Shaping an antibody interface against a clostridial colicin immunity domain

A protein surface that mixes carboxylates, amides and exposed nonpolar side chains poses a problem of compensation: a binder must cover the nonpolar patches while replacing the water it strips from their polar neighbours. The target here, a colicin immunity domain-containing protein from Clostridium, presented such a surface to an antibody Fv. All structures and binding effects described below were predicted by computation rather than measured.

Target sequence: MISEKLINLTKYYVLHERTKEEMIEFCNQYDVIFSNFAEEIFTEVNDVVYEILDEIFRIVDSYEPNEDIRNSEPYCIDEVSLKNNVKNELKDSDVNGLKRL

Starting Fv: VH: EVQLQQSGPELVKPGASVKMSCKASGYRLLRYYIHWNKQSHGKSLEWIGYILPALGIIGYNHKFKGKATLTVDKSSSTAYMDVRTLTSEDSAVYYCGRIVAHEVDYWGQGTTLTVSS VL: DVLMTQTPLSLPVSLGDQASISCRSSQTLRRSFPRQKLEWYLQKPGQSPKLLIYKGKIKASGVPDRFSGSGSGTDFTLKISRVEAEDLGVYYCFQYLNFPYTFGGGTKLEIK

Here is the predicted structure of the unmutated complex.
């Protein structure tokens, strides 16, 4: 399932120490998978899990590694906020139970 | 140091198939998208698809579904593209690349395919 | 599929001129943030393409300051403030927001 691959990707990057370049790569891969497979993901999971994956997508989309751009754009986040916000979404019990649905 | 080395030129007859290669060095092939593009002589590029080996995710341009097949040999760090049922319209230069949404792009040198009777 | 329309198809210049290349998409290339899912590439004769601009306006690594990208939504511009001989070739815009990903038809920058 694409949704399981997306969750596993997210855990691989977010639950470990990662460099800035690795977090950039995580965001790029998440973006491409979610944006191109959203309909398949929607059929694989319930609405609660889908909204969690969509929220992670919004967090990923708000990440801006360039400090000058981030300082000039409202609501852009850095690597620390990215990691912490995504970790908070992963703590939801419905996401952790995905394999059982 | 990052390099994508593509296989040499191919001259093939219509109806045949060809499998071209893209060998990665200087980085971990498994963790990055490899994109494939086609460029017919004197024309723009057409995006064929991508493969992300670590997740087994492959995306194809609908225009190339059934025509092109993307695979990876993890042990040799080599990506492959198989193009089947060749016609003269398949004559082009084919590029592999670690590209899209990065500040640095890496392209193979291209594989020239000539389909001729 | 997203149609990417480039103008002009050919842009003859003298060295030192400013050059401006336009790209228009049939659909917006932006989500919630100002970043655009648009790239600019230069292909010199006999070479692979090379990235100039990504995310609509950010210069790729090693790209000279004379290059700049601008625009948003559906209308994008690549500018070269002072054309040098090494800038000659074909310029392509590329969108990666909407599947399948698509290139523009190209703009050939050439000497008058």
């Amino acid at each position: 399932m694409i949704s399981e691959k997306l969750i596993n990707l997210t855990k691989y990057y977010v639950l470990h120490e990662r460099t800035k370049e690795e977090m950039i790569e995580f965001c790029n891969q998440y973006d491409v998978i979610f944006s191109n497979f959203a309909e398949e993901i929607f059929t694989e999971v319930n609405d609660v899990v889908y909204e969690i994956l969509d929220e992670i997508f919004r967090i990923v989309d708000s990440y801006e590694p360039n400090e000058d751009i981030r300082n000039s754009e409202p609501y852009c986040i850095d690597e620390v906020s990215l990691k912490n916000n995504v970790k908070n979404e992963l703590k939801d019990s419905d996401v952790n139970g995905l394999k059982r649905l | 140091e990052v390099q994508l080395q593509q296989s040499g030129p191919e001259l093939v007859k219509p109806g045949a198939s060809v499998k071209m290669s893209c060998k990665a060095s200087g980085y971990r092939l498994l963790r990055y998208y490899i994109h494939w593009n086609k460029q017919s002589h004197g024309k723009s590029l057409e995006w064929i698809g991508y493969i992300l080996p670590a997740l087994g995710i492959i995306g194809y341009n609908h225009k190339f579904k059934g025509k092109a097949t993307l695979t990876v040999d993890k042990s040799s760090s080599t990506a492959y593209m198989d193009v089947r049922t060749l016609t003269s319209e398949d004559s082009a230069v084919y590029y592999c690349g670690r590209i899209v949404a990065h500040e640095v792009d890496y392209w193979g040198q291209g594989t020239t395919l000539t389909v001729s009777s | 599929d997203v149609l990417m329309t480039q103008t002009p198809l050919s842009l003859p210049v003298s060295l030192g001129d400013q050059a401006s290349i336009s790209c228009r998409s049939s659909q917006t290339l932006r989500r919630s943030f100002p970043r655009q899912k648009l790239e600019w590439y230069l292909q010199k004769p006999g070479q692979s393409p090379k990235l100039l601009i990504y995310k609509g306006k950010i210069k790729a690594s090693g790209v000279p300051d004379r290059f700049s990208g601008s625009g948003s939504g559906t209308d994008f511009t690549l500018k070269i403030s002072r054309v040098e001989a090494e800038d000659l070739g074909v310029y392509y815009c590329f969108q990666y927001l909407n599947f399948p990903y698509t290139f523009g038809g190209g703009t050939k920058l050439e000497i008058k």

Binder residues are marked HC or LC for the heavy or light chain and numbered sequentially along each; unmarked residues in contacts belong to the target. Each candidate was built on and compared with the incumbent, the best design so far, and its substitutions were carried forward only if it became the new incumbent.

The first candidate had isoleucine in place of HC Leu52, arginine in place of HC His102, tyrosine in place of LC Phe33 and serine in place of LC Pro34. It ranked worse than the starting design. The pose shifted, and the arginine reached the backbone of Val60 and Tyr63 but lost histidine's hydrogen bond to Glu25. The new tyrosine lay against Arg58, giving up phenylalanine's contacts with Asp61, Ser62 and Tyr75. No single substitution could be blamed.

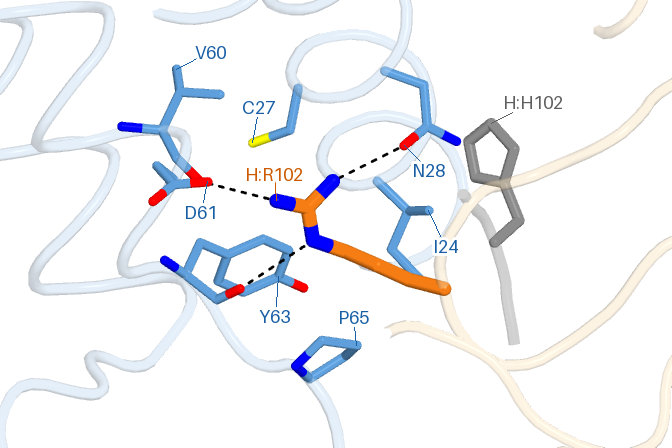
Arginine (orange) in place of HC His102 (gray, overlaid on the new pose), with target Asn28, Val60, Tyr63 and Pro65 in blue. Dashes in these pictures mark polar contacts in a single prediction; the description keeps to bonds found in a majority of the models.

Asparagine in place of both HC Leu52 and HC His102, tyrosine in place of HC Ile57 and valine in place of LC Arg35 gave a far poorer predicted binder. It could not be placed reliably on the target. Removing the isoleucine from Ile33 and Phe37, and the arginine's salt bridges to Asp61 and Glu64, may have loosened both chains at once.

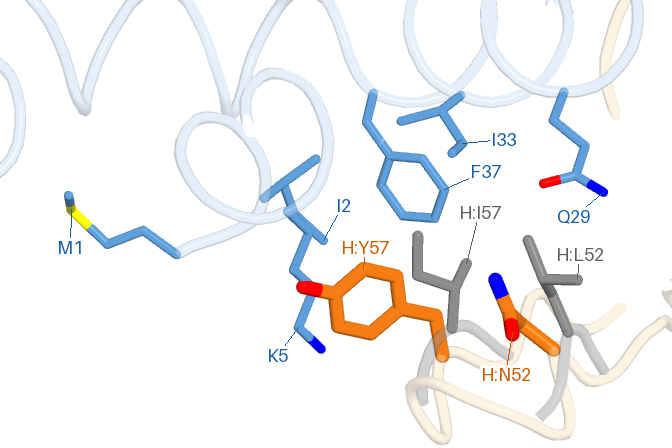
Tyrosine in place of HC Ile57 and asparagine in place of HC Leu52, overlaid on the earlier pose near target Lys5, Gln29, Ile33 and Phe37.

With methionine in place of HC Tyr32, predicted affinity rose, and this candidate became the incumbent. The tyrosine had rested against Glu25, whereas methionine made no lasting contact. The benefit was perhaps indirect, since Glu25 now formed a salt bridge with HC Arg98, and LC Phe99 gained packing against Val32.

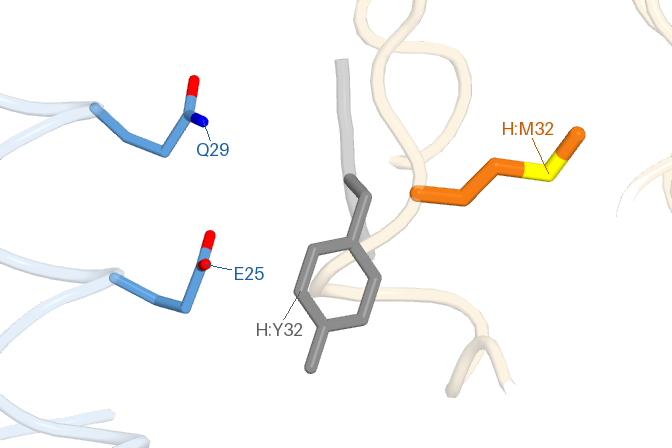
Methionine in place of HC Tyr32, with target Glu25 and Gln29.

Tyrosine in place of LC Ile58 left the ranking essentially unchanged. It kept the contact with Ile69 and added a hydrogen bond to Glu73, but the salt bridge from LC Arg31 to Asp31 disappeared, possibly offsetting the gain.

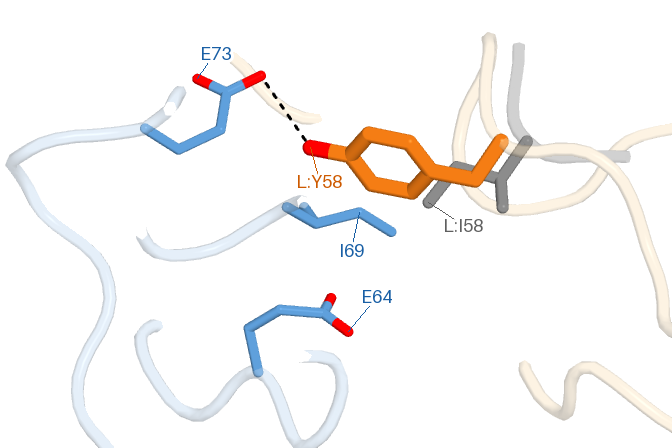
Tyrosine in place of LC Ile58, with target Glu64, Ile69 and Glu73.

Predicted affinity fell sharply with isoleucine in place of HC Ala101. The alanine's backbone had hydrogen-bonded to Asn28, which the isoleucine only grazed. A bulky, branched side chain may have kept this part of the loop from seating closely.

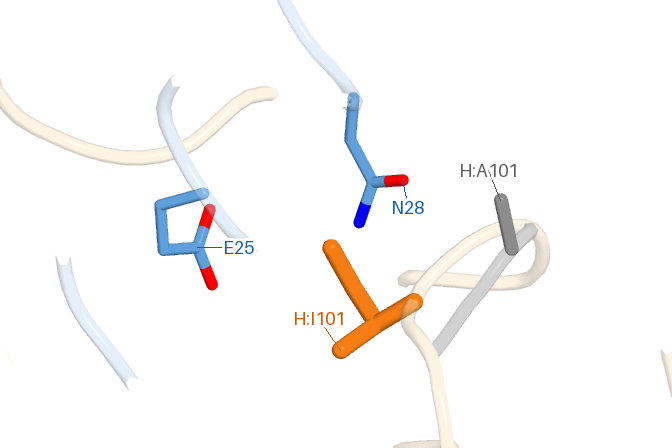
Isoleucine in place of HC Ala101, with the old binder overlaid on the new pose near target Glu25 and Asn28.

A candidate with tyrosine in place of LC Ser32 scored about level with the incumbent. Serine had scarcely reached Asp61, while tyrosine lay against Phe57, Arg58 and Asp61 and bonded to the last through its backbone. The contacts did not explain why this brought no clear benefit.

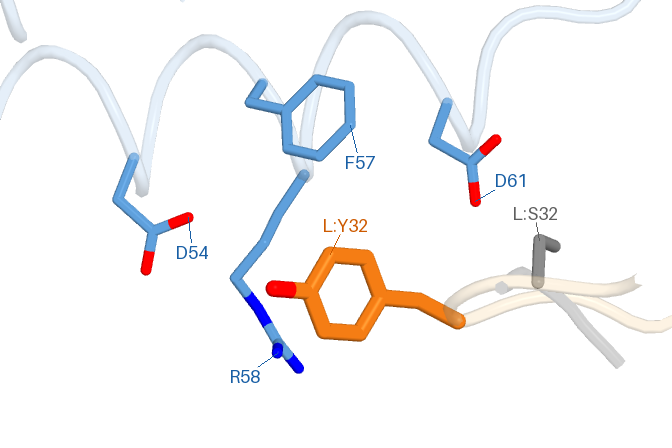
Tyrosine in place of LC Ser32, with target Asp54, Phe57, Arg58 and Asp61.

Tyrosine in place of LC Ser32 together with histidine in place of LC Phe99 ranked worse. The tyrosine again covered Phe57 and Arg58. Histidine added a hydrogen bond to Asn36 but surrendered phenylalanine's packing against Val32 and Phe37. Because the tyrosine alone had been neutral, that lost nonpolar contact was the likely cost.

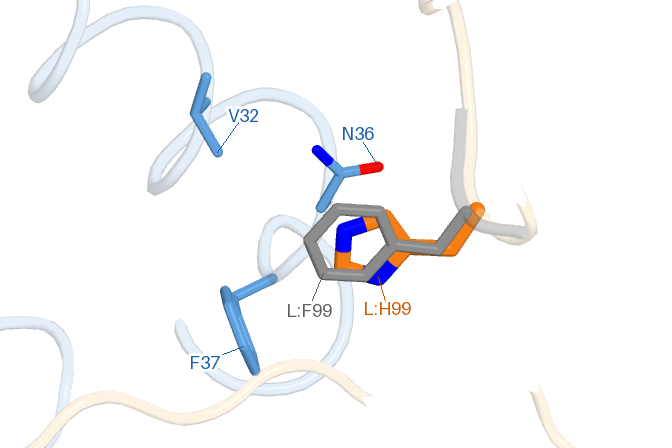
Histidine in place of LC Phe99, with target Val32, Asn36 and Phe37.

Glutamine in place of HC Tyr50, paired with tyrosine in place of HC Ile58, was expected to hurt binding. Glutamine retained little of the original ring's contact with Val32, and HC position 58 remained at the fringe of Phe37. The HC Arg98 salt bridge to Glu25 and the HC Ala101 backbone bond to Asn28 were also lost.

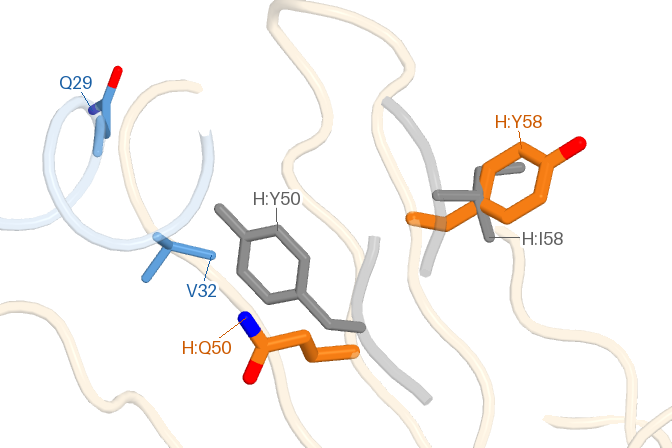
Glutamine in place of HC Tyr50 and tyrosine in place of HC Ile58, with target Gln29 and Val32.

The next candidate carried tryptophan in place of HC Ala54, aspartate in place of HC Gly56, tyrosine in place of HC His102 and arginine in place of LC Lys37. It scored above the incumbent and replaced it. Tryptophan covered Leu9 and Tyr12, where alanine had made no stable contact, and tyrosine settled among Ile24, Cys27, Tyr63 and Pro65, whereas histidine had only skimmed the surface. The aspartate's backbone bonded to Lys5, and arginine extended lysine's pairing with Asp31 to include Asp61. Both nonpolar burial and charge pairing plausibly contributed, in unknown shares.

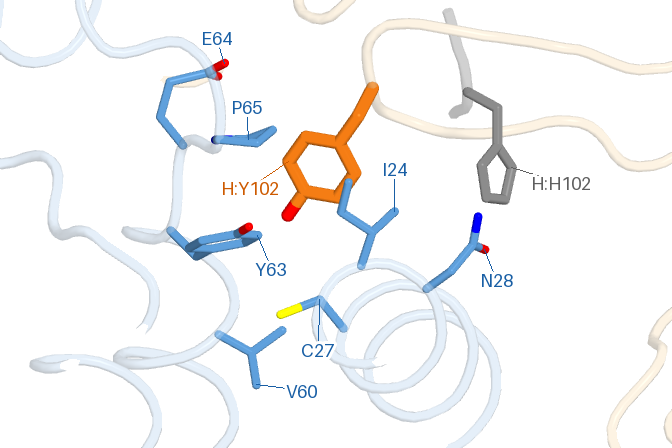
Tyrosine in place of HC His102, with target Ile24, Cys27, Tyr63 and Pro65.

Tyrosine in place of both LC Ser32 and LC Ile58 produced a better predicted binder, which became the incumbent. Where serine had merely brushed Arg58, LC Tyr32 packed against Phe57 and Arg58 and hydrogen-bonded to Asp54 and, through its backbone, Asp61. LC Tyr58 kept the Ile69 contact and bonded to Glu73. Each had been neutral alone, so either small gains added up or the intervening substitutions had changed their setting.

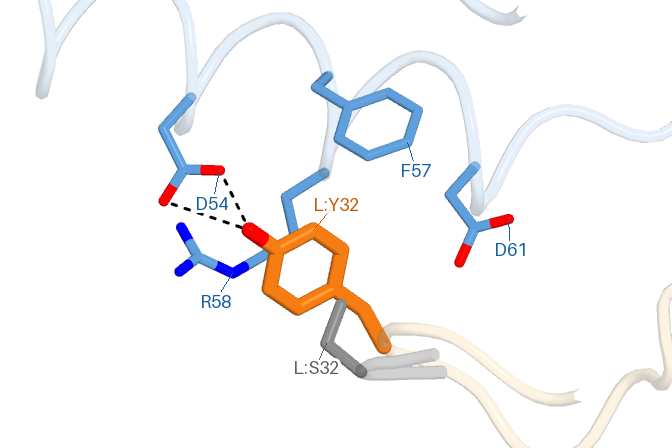
Tyrosine in place of LC Ser32, beside target Asp54, Phe57, Arg58 and Asp61.

Serine in place of HC Arg31 and glycine in place of HC Val100 made little difference to predicted affinity. Serine lost arginine's hold on Tyr12 and its backbone bond to Gln29, while glycine preserved the backbone bond to Asn28. New packing by HC Tyr33 and a salt bridge from HC Arg98 to Glu25 may have compensated.

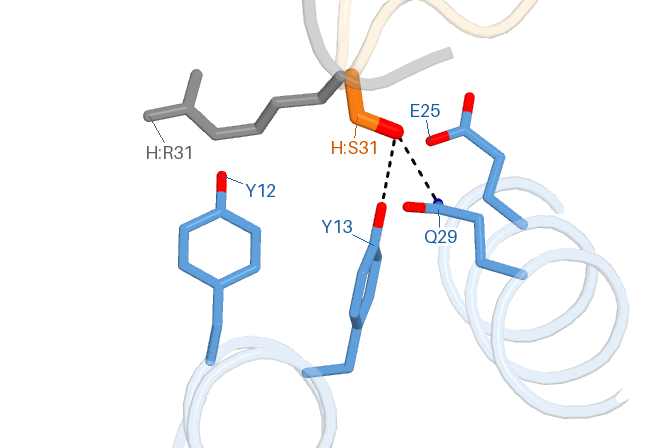
Serine in place of HC Arg31, with target Tyr12, Tyr13, Glu25 and Gln29.

Another candidate combined glycine in place of HC Leu52, tryptophan in place of HC Arg98, leucine in place of LC Arg37 and serine in place of LC Phe99. It scored below the incumbent. The arginines' salt bridges to Glu21, Asp31 and Asp61 vanished, as did packing by leucine against Gln29 and by phenylalanine against Val32 and Asn36. The replacements made only glancing contact or none.

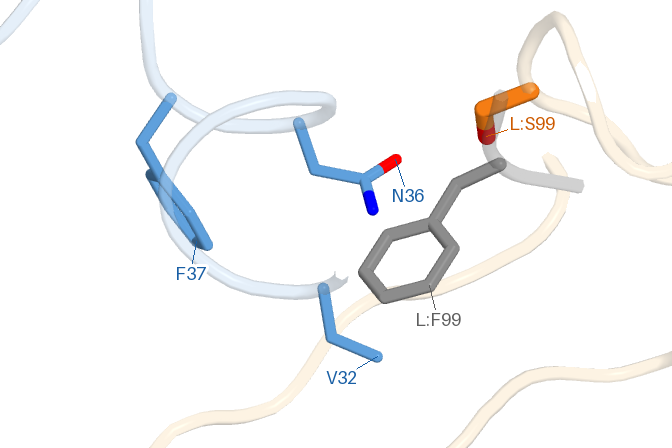
Serine in place of LC Phe99, with target Val32, Asn36 and Phe37.

Valine in place of HC Met32, phenylalanine in place of HC Tyr102, glutamate in place of LC Tyr58 and tyrosine in place of LC Phe99 together ranked far worse. The glutamate lost the bond to Glu73 and sat close to Glu64, suggesting repulsion. HC Phe102 kept Ile24 but left Cys27, Tyr63 and Pro65 for Glu21, LC Tyr99 lost Val32, and the valine hardly met the target.

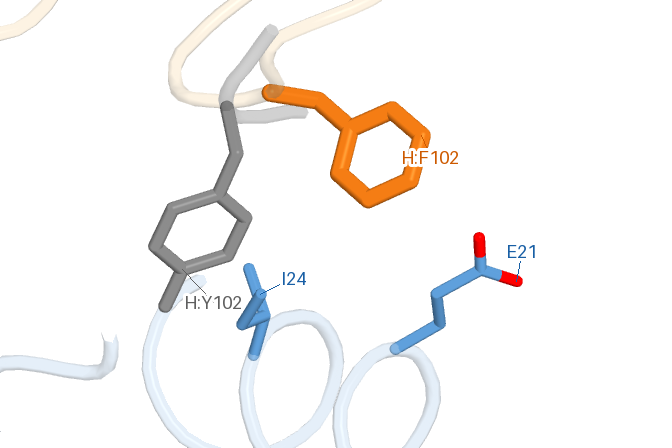
Phenylalanine in place of HC Tyr102, with the old binder overlaid on the new pose near target Glu21 and Ile24.

With arginine in place of HC Met32, glutamate in place of HC Tyr50, aspartate in place of HC Leu55 and histidine in place of LC Tyr54, predicted affinity fell steeply. Arginine gained salt bridges to Glu21 and Glu25, but the new carboxylates gave up packing against Val32 and Leu9, nonpolar side chains ill suited to charged partners. The histidine, a framework residue, lost tyrosine's hydrogen bond to Glu64. These losses apparently outweighed the added charge pairing.

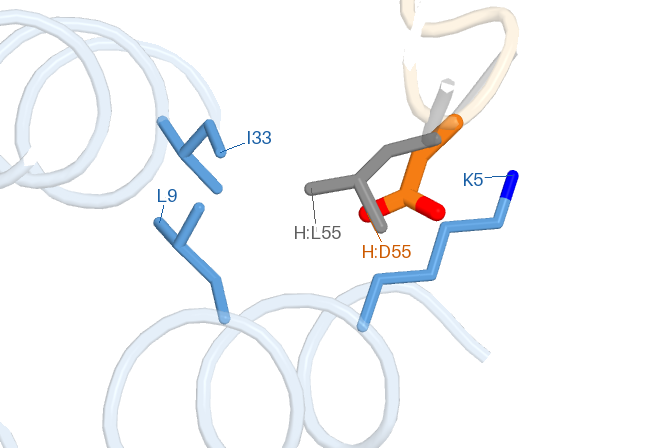
Aspartate in place of HC Leu55, with target Lys5, Leu9 and Ile33.

Arginine in place of LC Lys59 was expected neither to help nor to hurt. The charge was conserved, and neither side chain consistently reached the target.

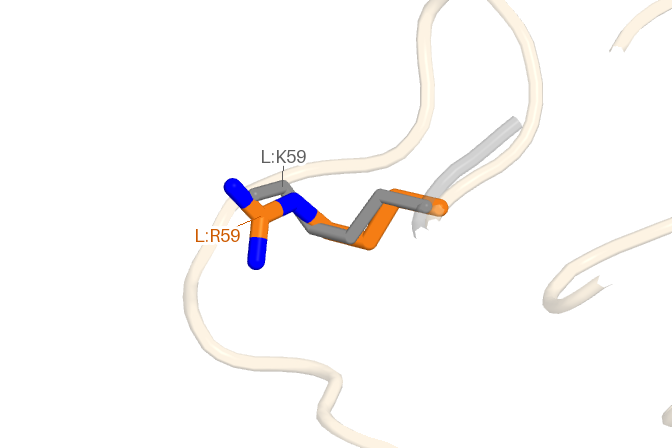
Arginine in place of LC Lys59, with no target residue near enough to show.

Asparagine in place of HC Tyr50, phenylalanine in place of HC Tyr102, leucine in place of LC Phe99 and lysine in place of LC Tyr101 yielded a poorer predicted binder. Asparagine bonded to Asn36, but neither it nor leucine kept the former rings' packing against Val32. HC Phe102 held Ile24, Tyr63 and Pro65 but lost Cys27, and the lysine stayed as peripheral as its predecessor.

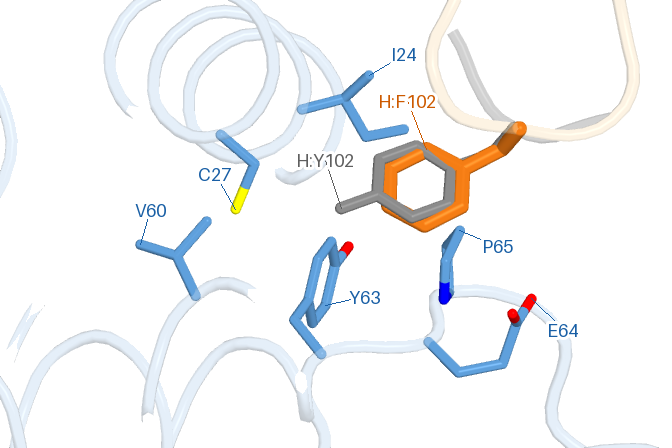
Phenylalanine in place of HC Tyr102, with target Ile24, Cys27, Tyr63 and Pro65.

The best design overall was therefore the tenth candidate, which ranked far better than the start and had a confidently modelled interface. It had acquired HC Met32, HC Trp54, HC Asp56, HC Tyr102, LC Tyr32, LC Arg37 and LC Tyr58.

Final Fv: VH: EVQLQQSGPELVKPGASVKMSCKASGYRLLRMYIHWNKQSHGKSLEWIGYILPWLDIIGYNHKFKGKATLTVDKSSSTAYMDVRTLTSEDSAVYYCGRIVAYEVDYWGQGTTLTVSS VL: DVLMTQTPLSLPVSLGDQASISCRSSQTLRRYFPRQRLEWYLQKPGQSPKLLIYKGKYKASGVPDRFSGSGSGTDFTLKISRVEAEDLGVYYCFQYLNFPYTFGGGTKLEIK

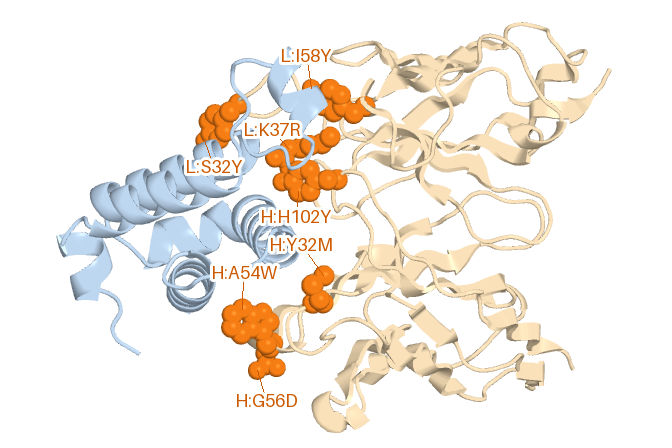
The final complex, with the target pale blue, the binder pale orange and side chains that differ from the start as orange spheres.

The predictions favoured large side chains over the target's nonpolar patches: HC Trp54 and HC Leu55 at Leu9, HC Ile57 at Ile33 and Phe37, HC Tyr102 among Ile24, Cys27, Tyr63 and Pro65, and HC Tyr50 and LC Phe99 at Val32. Along the acidic surface they favoured arginine at HC 98, LC 35 and LC 37, and tyrosines at LC 32 and LC 58 together, where a ring could both pack and hydrogen-bond to a carboxylate. Most of these preferences were inferred from grouped substitutions; the directly isolated ones were methionine over tyrosine at HC 32 and alanine over isoleucine at HC 101.

The predictions argued against branched bulk at HC 101 beside Asn28, replacing HC Leu52 or the rings over Val32, and placing carboxylates near Leu9 or Glu64. They generally did not favour new polar bonds gained at the expense of existing packing.